The target was a bacterial argininosuccinate synthase-like N-terminal domain-containing protein, with this sequence (possibly one domain of the whole): MKEKVVLAYSGGLDTSVILKWLLDKGYDVIAYIADVGQEENFKAAKEKAEKIGASKVYIEDLKEEFITDYIYPAIKGNAVYEGRYLLGTSLARPVIAKHQIRIARKEHPRRSH

The starting design was an 80-residue helical minibinder: PSDNEIVIAAQIAISFYDAMKQGNEVIRRIYEKFFEEVRDSFDKEDVREMIDYMLEIAKSGKFDEKKFLKALEKLLKLLD

Here is the predicted structure of the unmutated complex.
């Protein structure tokens, strides 16, 4: 029996290796690609995920939420103040994971409430 | 409970590791708020333990890198 898992996927080497690894373990893998404002060829990332073996690919625009709920508070909280760098992908993970959870529930509804 | 929880928690943990290595207080507090919001979204006991451990680190600011990597390795073994 193939269990579905939702993987946050960037089209990069690291997440491509993880995608393959999960497929080799027998999972049905759904790739979740988030646009948080990065320079990215989302069509190419989707095609790569499909070629590797993802059964479904999501591409969702999270730019406004990321800026409003994460970037702006980080600026107000003096993130620029403490360090000039490294607000990037580490800051985006919470919003991506929140939606990863949402998609996982949609694709595999939990029994509990 | 679903193995989705393990995959999601692992990806969170990898990014959290990088964030804690950099030591930015604002990012730490964003993760603290995030963990508080999502901890009840996970049903697997071992996954909840990992989420709660990360929340403890985010609250305290005390980050033991070696202990964290051992916890992450344990989490990933659940996908075995």
């Amino acid at each position: 029996m193939k269990e579905k898992v939702v993987l946050a996927y960037s089209g990069g080497l690291d997440t491509s290796v993880i995608l393959k690894w999960l497929l080799d373990k027998g999972y049905d893998v759904i790739a979740y690609i988030a646009d948080v404002g990065q320079e990215e060829n989302f069509k190419a990332a989707k095609e790569k995920a499909e070629k590797i073996g993802a059964s479904k690919v999501y591409i969702e625009d999270l730019k406004e939420e990321f800026i409003t709920d994460y970037i702006y508070p980080a600026i107000k909280g003096n993130a620029v103040y403490e360090g000039r760098y490294l607000l990037g992908t580490s800051l985006a993970r919470p919003v991506i994971a929140k939606h990863q959870i949402r998609i996982a529930r949609k694709e595999h509804p939990r029994r509990s409430h | 409970p679903s193995d989705n929880e393990i995959v999601i928690a692992a990806q969170i943990a990898i990014s959290f590791y990088d964030a804690m290595k950099q030591g930015n207080e604002v990012i730490r507090r964003i993760y603290e708020k995030f963990f508080e919001e999502v901890r009840d979204s996970f049903d697997k006991e071992d996954v909840r333990e990992m989420i709660d451990y990360m929340l403890e680190i985010a609250k305290s600011g005390k980050f033991d890198e070696k202990k964290f990597l051992k916890a992450l390795e344990k989490l990933l073994k659940l996908l075995d």

The site ran from the target's N-terminal strand (Lys4 to Ala8) across a helical surface that included Tyr70 to Gly77, Leu86 to Leu91 and Arg93 to Arg105. The binder's first helix lay against the strand and reached target Arg93, Ala97, Gln100 and Ile101. Its second helix stretched from target Ala74 past Pro94 to Ile101, and its C-terminus met target Trp21, Lys25 and Tyr27. All structures and binding changes described here are a computer model's predictions, not experimental observations.

Each step introduced one or two mutations into the binder and was compared with the template, meaning the best design up to that point.

Step 1, Asp40Tyr/Leu79Tyr, was expected to reduce affinity. Position 40, on the second helix, made no lasting contact with the target as either residue. Leu79, near the end of the fourth helix, had rested against target Trp21 and Tyr27, whereas the tyrosine kept only Tyr27. A branched aliphatic side chain may fit against these rings better than a longer, flat one, although neither mutation was tested alone.

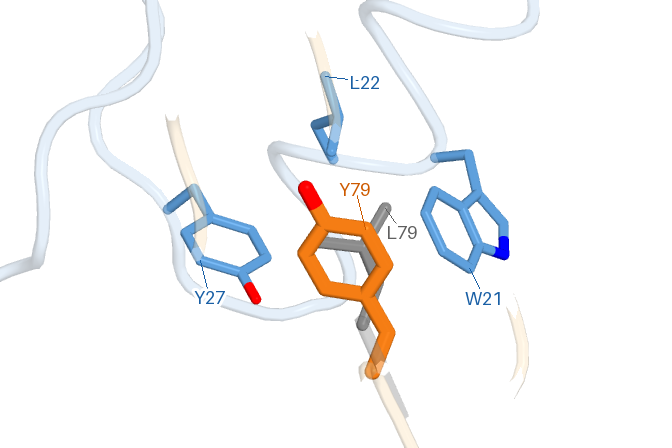
Leu79Tyr beside target Trp21, Leu22 and Tyr27, with the old side chain in gray, the new one in orange and target residues in blue. Only one of the repeated predictions is pictured each time, with dashes for its possible hydrogen bonds; the discussion ignores those that don't recur across predictions.

In step 2, Glu5Trp/Ile8Asn was predicted to diminish binding. Both positions lie on the first helix. Glu5 had only grazed target Arg110, and the tryptophan found new packing on target Ile101 and Ala104. However, Asn8 retained Gln100 while losing the contact Ile8 had made with target Ile101. Binder Asn4 also lost its hold on target Ala104 and its hydrogen bond to the Lys4 backbone. Placing a polar amide beside a hydrophobic patch was a plausible cost, as was crowding by the tryptophan.

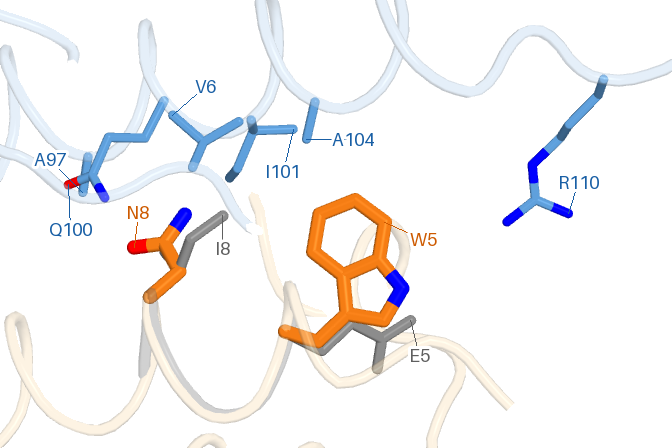
Glu5Trp and Ile8Asn with target Gln100, Ile101, Ala104 and Arg110.

Step 3 introduced Ile27Val/Asp43Gln, which was predicted to be tolerated, with no clear change in binding. Ile27, on the second helix, had packed against target Leu87, while the shorter valine only brushed Leu91. In the loop after that helix, neutral Gln43 gave up the salt bridge from Asp43 to target Arg110. Neither interaction seemed essential. Exposed salt bridges often contribute little, because water solvates the separated charges well.

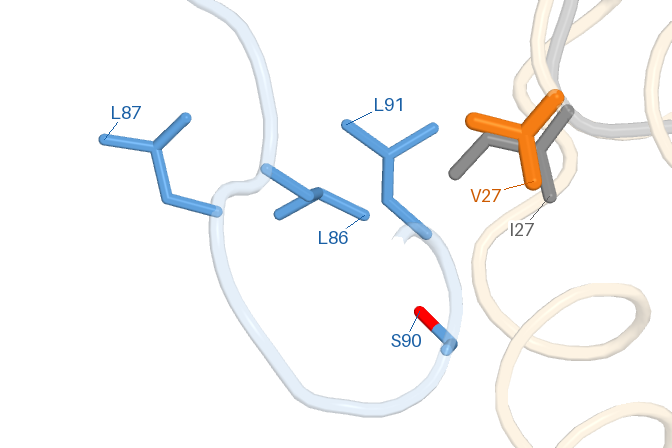
Ile27Val near target Leu86, Leu87, Ser90 and Leu91.

Tyr31Trp, in step 4, left the design about as likely to bind, by the model. Tyr31, in the middle of the second helix, had lain against target Ser90 and Pro94 and hydrogen-bonded to the Ser90 backbone. Tryptophan preserved that bond and the Pro94 contact, and its packing shifted from Ser90 to Arg93. Small gains and losses appeared elsewhere in the interface. Both residues combine an aromatic face with a hydrogen-bond donor, which probably explains why they were interchangeable. The template kept its tyrosine.

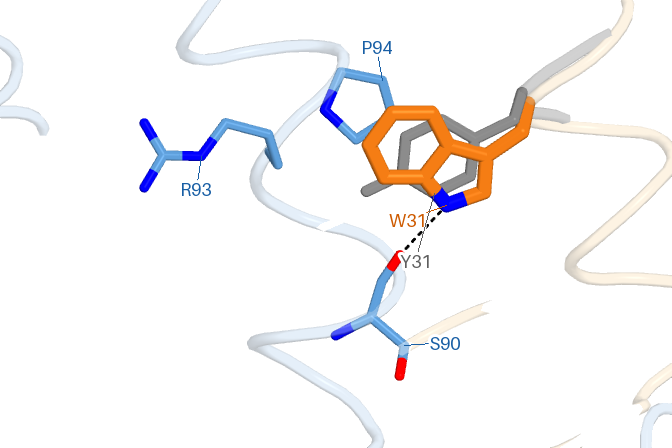
Tyr31Trp against target Ser90, Arg93 and Pro94.

Step 5 made the single mutation Asn4Ser, and it was expected to enhance affinity. At the start of the first helix, Asn4 had hydrogen-bonded to the backbone of target Lys4 and Val6 and pressed against Val5 and Ala104. Serine kept the hydrogen bonding without the packing. Binder Gln11 also lost its contact with target Leu7, and binder Asp43 its salt bridge to Arg110, so added contacts could not explain the gain. A small hydroxyl may simply satisfy the edge of the strand with less crowding than an amide. This variant became the template.

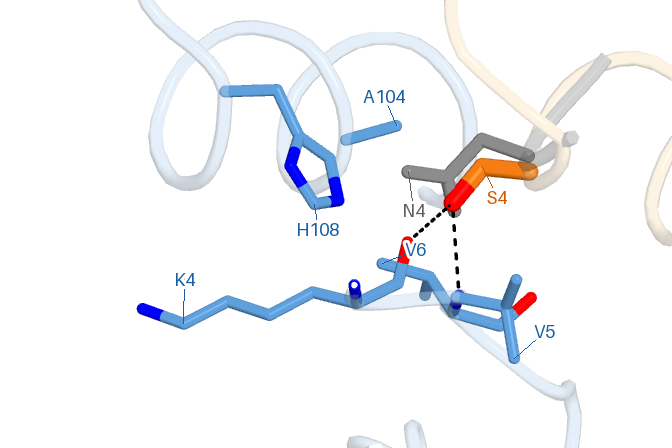
Asn4Ser beside target Lys4, Val5, Val6 and Ala104.

In step 6, Phe34Tyr was predicted to be neutral. Phe34, about a turn along the second helix from Tyr31, had covered target Pro94 and Ala97. Tyrosine held only Pro94, and binder Val38 lost contact with target Ile101. The added hydroxyl found no partner, but retaining a ring against the proline was apparently sufficient. The template stayed as it was.

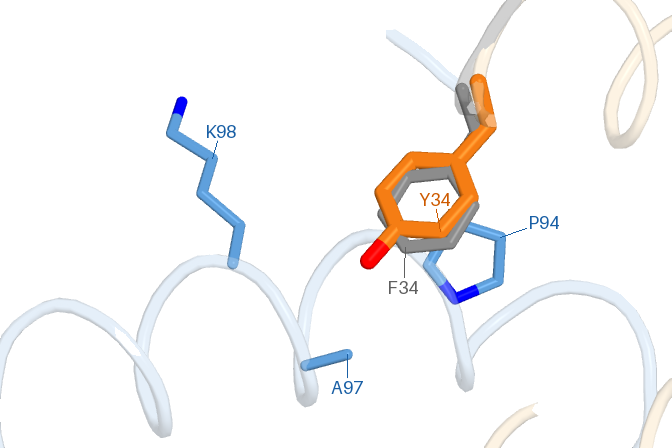
Phe34Tyr with target Pro94, Ala97 and Lys98.

The Tyr31Lys/Phe34Ser variant of step 7 was far less likely to bind, by the model. It could no longer be placed on the target with confidence, so no new contacts could be assigned. The mutations removed both rings that had lain against target Pro94, leaving a flexible, charged chain and a small polar group. Given the tolerance of aromatic replacements at each position, this suggested that the pair formed a central hydrophobic anchor, though the share of each residue remained unknown.

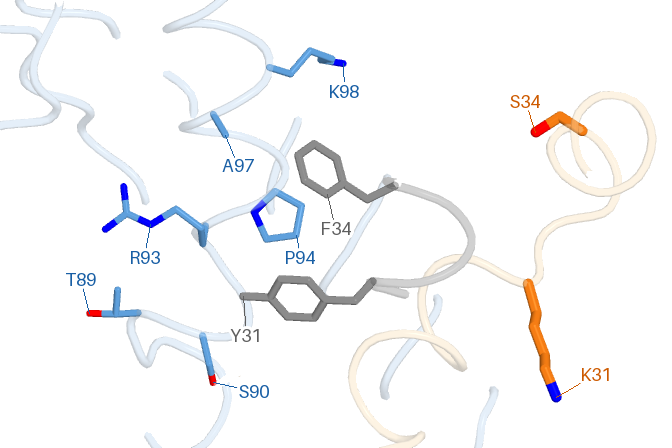
Tyr31Lys and Phe34Ser laid onto the template's pose, near target Ser90, Arg93, Pro94 and Ala97.

Step 8, Val26Phe/Leu76Ile, was predicted to boost binding. Val26, early in the second helix, had touched target Ala74, Gly77 and Ala79, and phenylalanine instead lay against Pro73 and Ala74. Such small side chains leave a shallow surface that a flat ring can cover well. On the fourth helix, Leu76 had made no stable contact, and isoleucine came only just within reach of target Trp21. The contacts pointed to Phe26 as the likelier contributor, but the mutations were not separated. Both were carried into the new template.

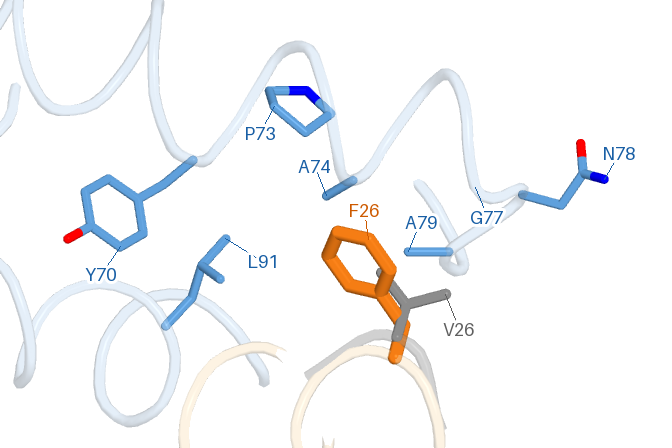
Val26Phe near target Pro73, Ala74, Gly77 and Ala79.

Ser41Asp followed in step 9 and was expected to leave affinity essentially unchanged. Ser41, at the end of the second helix, had packed against target Ile101. Aspartate maintained that contact and engaged target Arg105 through packing, a backbone hydrogen bond and a salt bridge. The cost of stripping water from the charged groups may have offset the new attraction. The mutation was not retained.

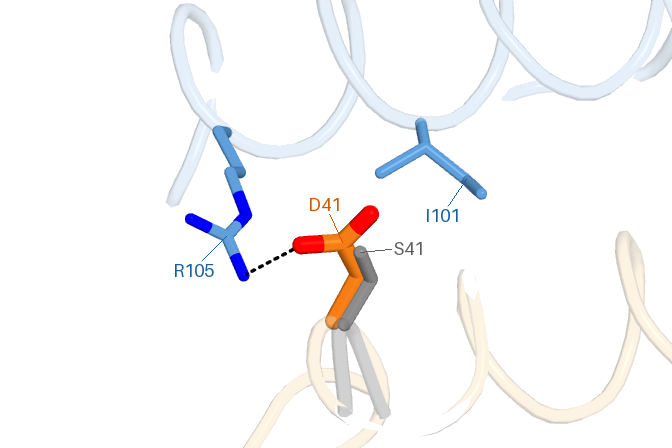
Ser41Asp with target Ile101 and Arg105.

Step 10 combined Asp3Gly/Gln22Met, which was predicted to be tolerated but offered no clear advantage. Asp3 had packed against target Glu3 and Tyr27 and hydrogen-bonded to Tyr27, while holding its negative charge close to that of Glu3. Glycine kept only the backbone hydrogen bond to Glu3, and the backbone of binder Leu79 gained a bond to target Tyr27. At the other end of the first helix, Gln22 had skimmed target Leu86, Leu87 and Ser90, whereas methionine settled on Leu86. That hydrophobic pairing brought no evident net benefit, and the template was unchanged.

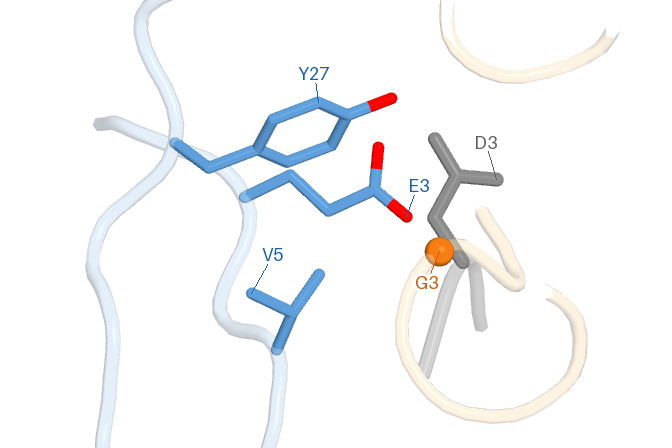
Asp3Gly beside target Glu3, Val5 and Tyr27.

Step 11 tested Asp3Gly alone, and predicted binding again stayed level. The same side-chain contacts disappeared, the backbone bond to target Glu3 persisted, and binder Leu79 again bonded to target Tyr27. Relief of charge repulsion may have balanced the lost interactions. The comparison with step 10 also implied that Gln22Met had done little, rather than masking a gain or loss at position 3. Asp3 remained in the template.

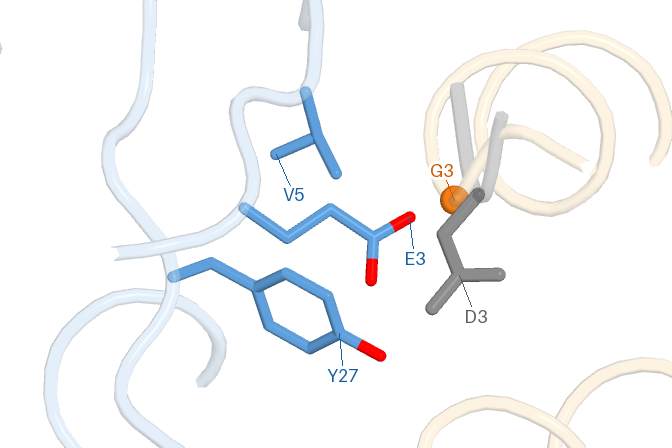
Asp3Gly as a single mutation, with target Glu3, Val5 and Tyr27.

In step 12, Ile8Leu/Phe34Leu was predicted to be severely damaging. Leu8 contacted target Gln100 and Ile101, just as isoleucine had. Leu34 stayed on target Pro94 but exchanged Ala97 for Lys98, and neighboring binder Tyr31 lost both its packing and its hydrogen bond at target Ser90. New contacts elsewhere, including binder Phe26 with target Leu91 and binder Gln22 with target Ser90, did not compensate. Losing the ring at position 34 may have unsettled the aromatic pair, but this step alone could not apportion the effect.

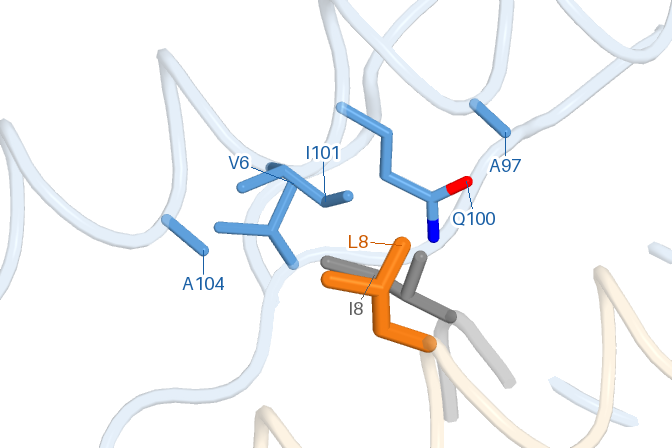
Ile8Leu near target Ala97, Gln100, Ile101 and Ala104.

Step 13, Ile27Leu, had no clear effect on expected affinity. In the current template, Ile27 no longer made a persistent contact with the target, whereas leucine reached target Leu86, Ser90 and Leu91. Despite that extra packing, it was not adopted. With valine also tolerated in step 3, position 27 appeared to be a permissive edge of the interface, at least for aliphatic residues.

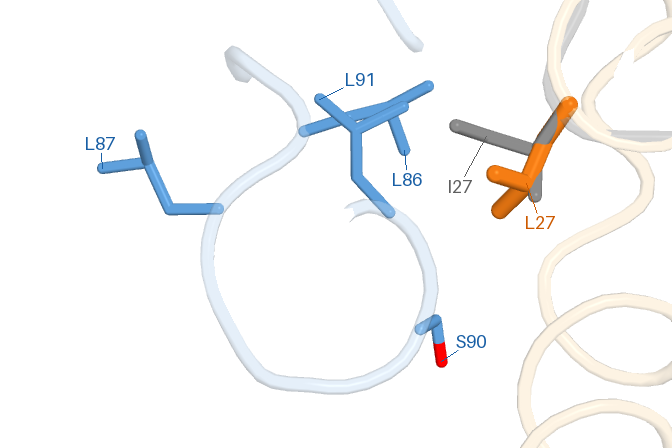
Ile27Leu with target Leu86, Leu87, Ser90 and Leu91.

With Ile8Ser in step 14, the design became less likely to bind, by the model. Isoleucine had packed against target Gln100 and Ile101, but serine scarcely reached either. Binder Ser4 gained a contact with target Val5, which did not make up the difference. This single mutation suggested that position 8 needed nonpolar bulk, in agreement with the asparagine variant of step 2.

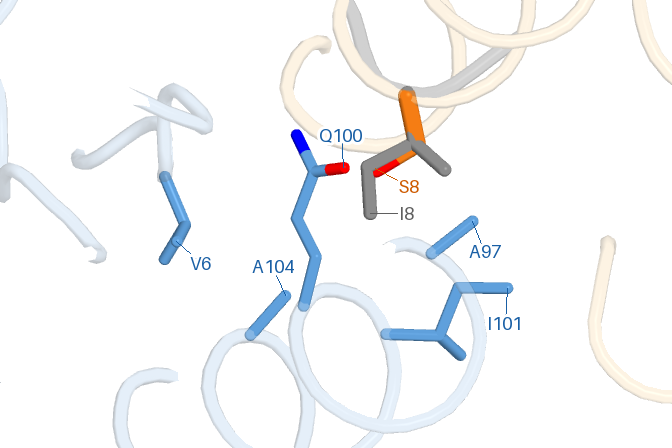
Ile8Ser facing target Gln100 and Ile101.

Step 15, Gln11Trp/Val38Leu, was expected to reduce affinity sharply. No reliable bound arrangement emerged. In the template, Gln11 on the first helix had packed on target Ala8 and bridged the strand and a helix, with hydrogen bonds to the Ala8 backbone and to Gln100. Val38, on the second helix, had rested on target Ile101. A bulky indole could hardly reproduce the glutamine's donor and acceptor geometry and may not have fitted at all, although the longer leucine could also have contributed.

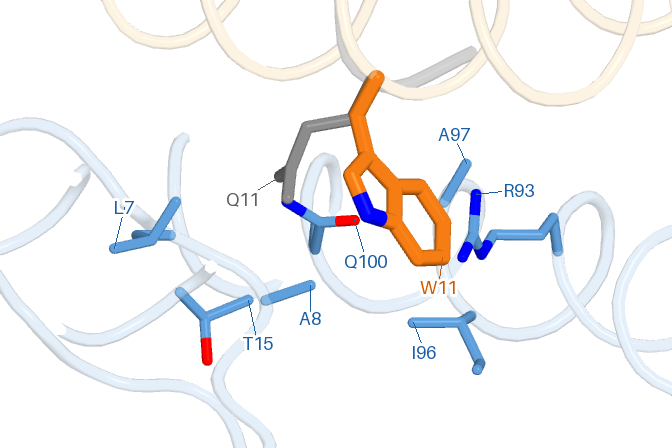
Gln11Trp among target Leu7, Ala8, Arg93, Ala97 and Gln100.

In step 16, Ser4Asn/Phe26Ala was predicted to diminish binding greatly. Asn4 kept the serine's hydrogen bond to the target Val6 backbone and added packing on Val5 and Val6. Ala26 touched only target Gly77, giving up the phenylalanine's contacts with Pro73 and Ala74. Binder Asn24 and Ile30 picked up contacts with target Ala79 and Ala74, respectively, while binder Asp80 lost its salt bridge to target Lys25. Since step 5 had already favored serine over asparagine, the reversion probably explained part of the loss, and removal of the ring plausibly deepened it.

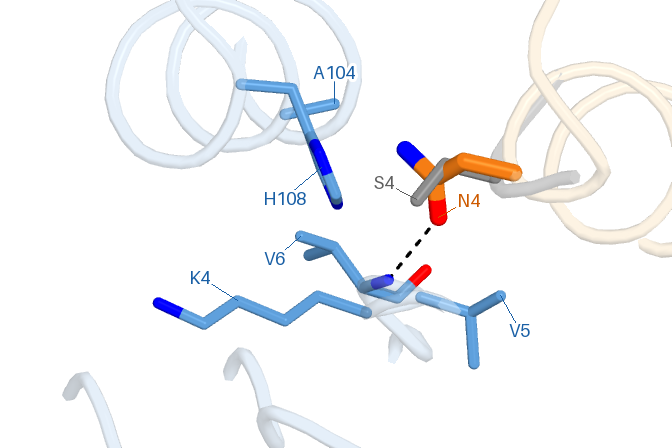
Ser4Asn beside target Lys4, Val5, Val6 and Ala104.

Step 17 introduced Ile8Leu by itself, and this was predicted to be damaging. Leucine packed on the same target residues as isoleucine, Gln100 and Ile101, and binder Ser4 gained a contact with target Val5, so the contacts did not account for the result. Asparagine, serine and leucine had now all fared worse here, suggesting that the β-branched shape of isoleucine mattered as well as its hydrophobicity. The loss was smaller than in step 12, which implicated Phe34Leu in that larger decline.

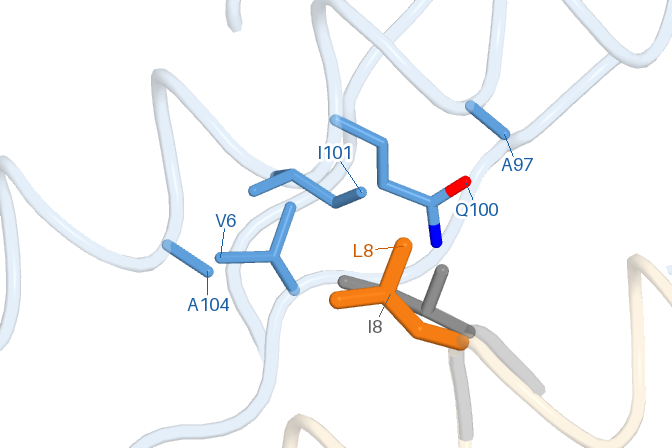
Ile8Leu as a single mutation, with target Ala97, Gln100, Ile101 and Ala104.

The best design overall was the template from step 8, carrying Asn4Ser/Val26Phe/Leu76Ile. It had a confidently modelled interface and was far more likely to bind than the starting design, by the model. Its sequence was: PSDSEIVIAAQIAISFYDAMKQGNEFIRRIYEKFFEEVRDSFDKEDVREMIDYMLEIAKSGKFDEKKFLKALEKLIKLLD

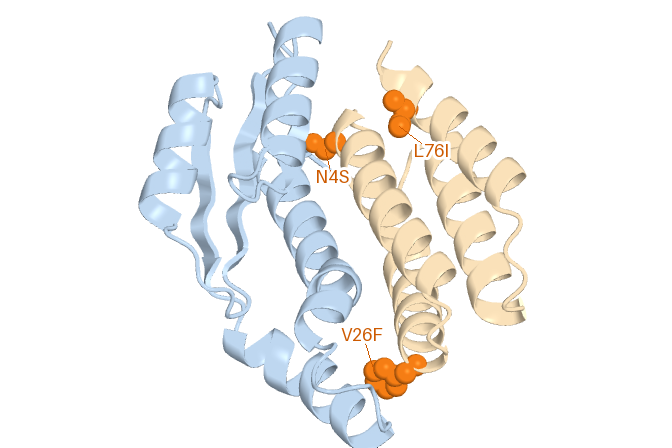
The final complex, with the target in pale blue, the binder in pale orange and the side chains that differ from the starting design as orange spheres.

For this target, the predictions favored a hydrophobic core with a few well-fitted polar contacts. The binder's second helix was best served by aromatic residues: tyrosine or tryptophan at position 31, bonded to the target Ser90 backbone, phenylalanine or tyrosine at 34 over target Pro94, and probably phenylalanine at 26 over target Pro73 and Ala74. On the first helix, they favored a small serine at position 4 against the target's strand and isoleucine at 8 against target Gln100 and Ile101. Binder Gln11, Val38 and Leu79 also appeared worth preserving, though each was changed only alongside another mutation.

Binder positions 3, 22, 27, 41 and 43 accepted the substitutions tried, and extra packing or salt bridges there brought no clear predicted gain. The changes to avoid were removing the aromatic rings, making position 8 polar or altering its branching, and probably forcing a large residue into the place of Gln11.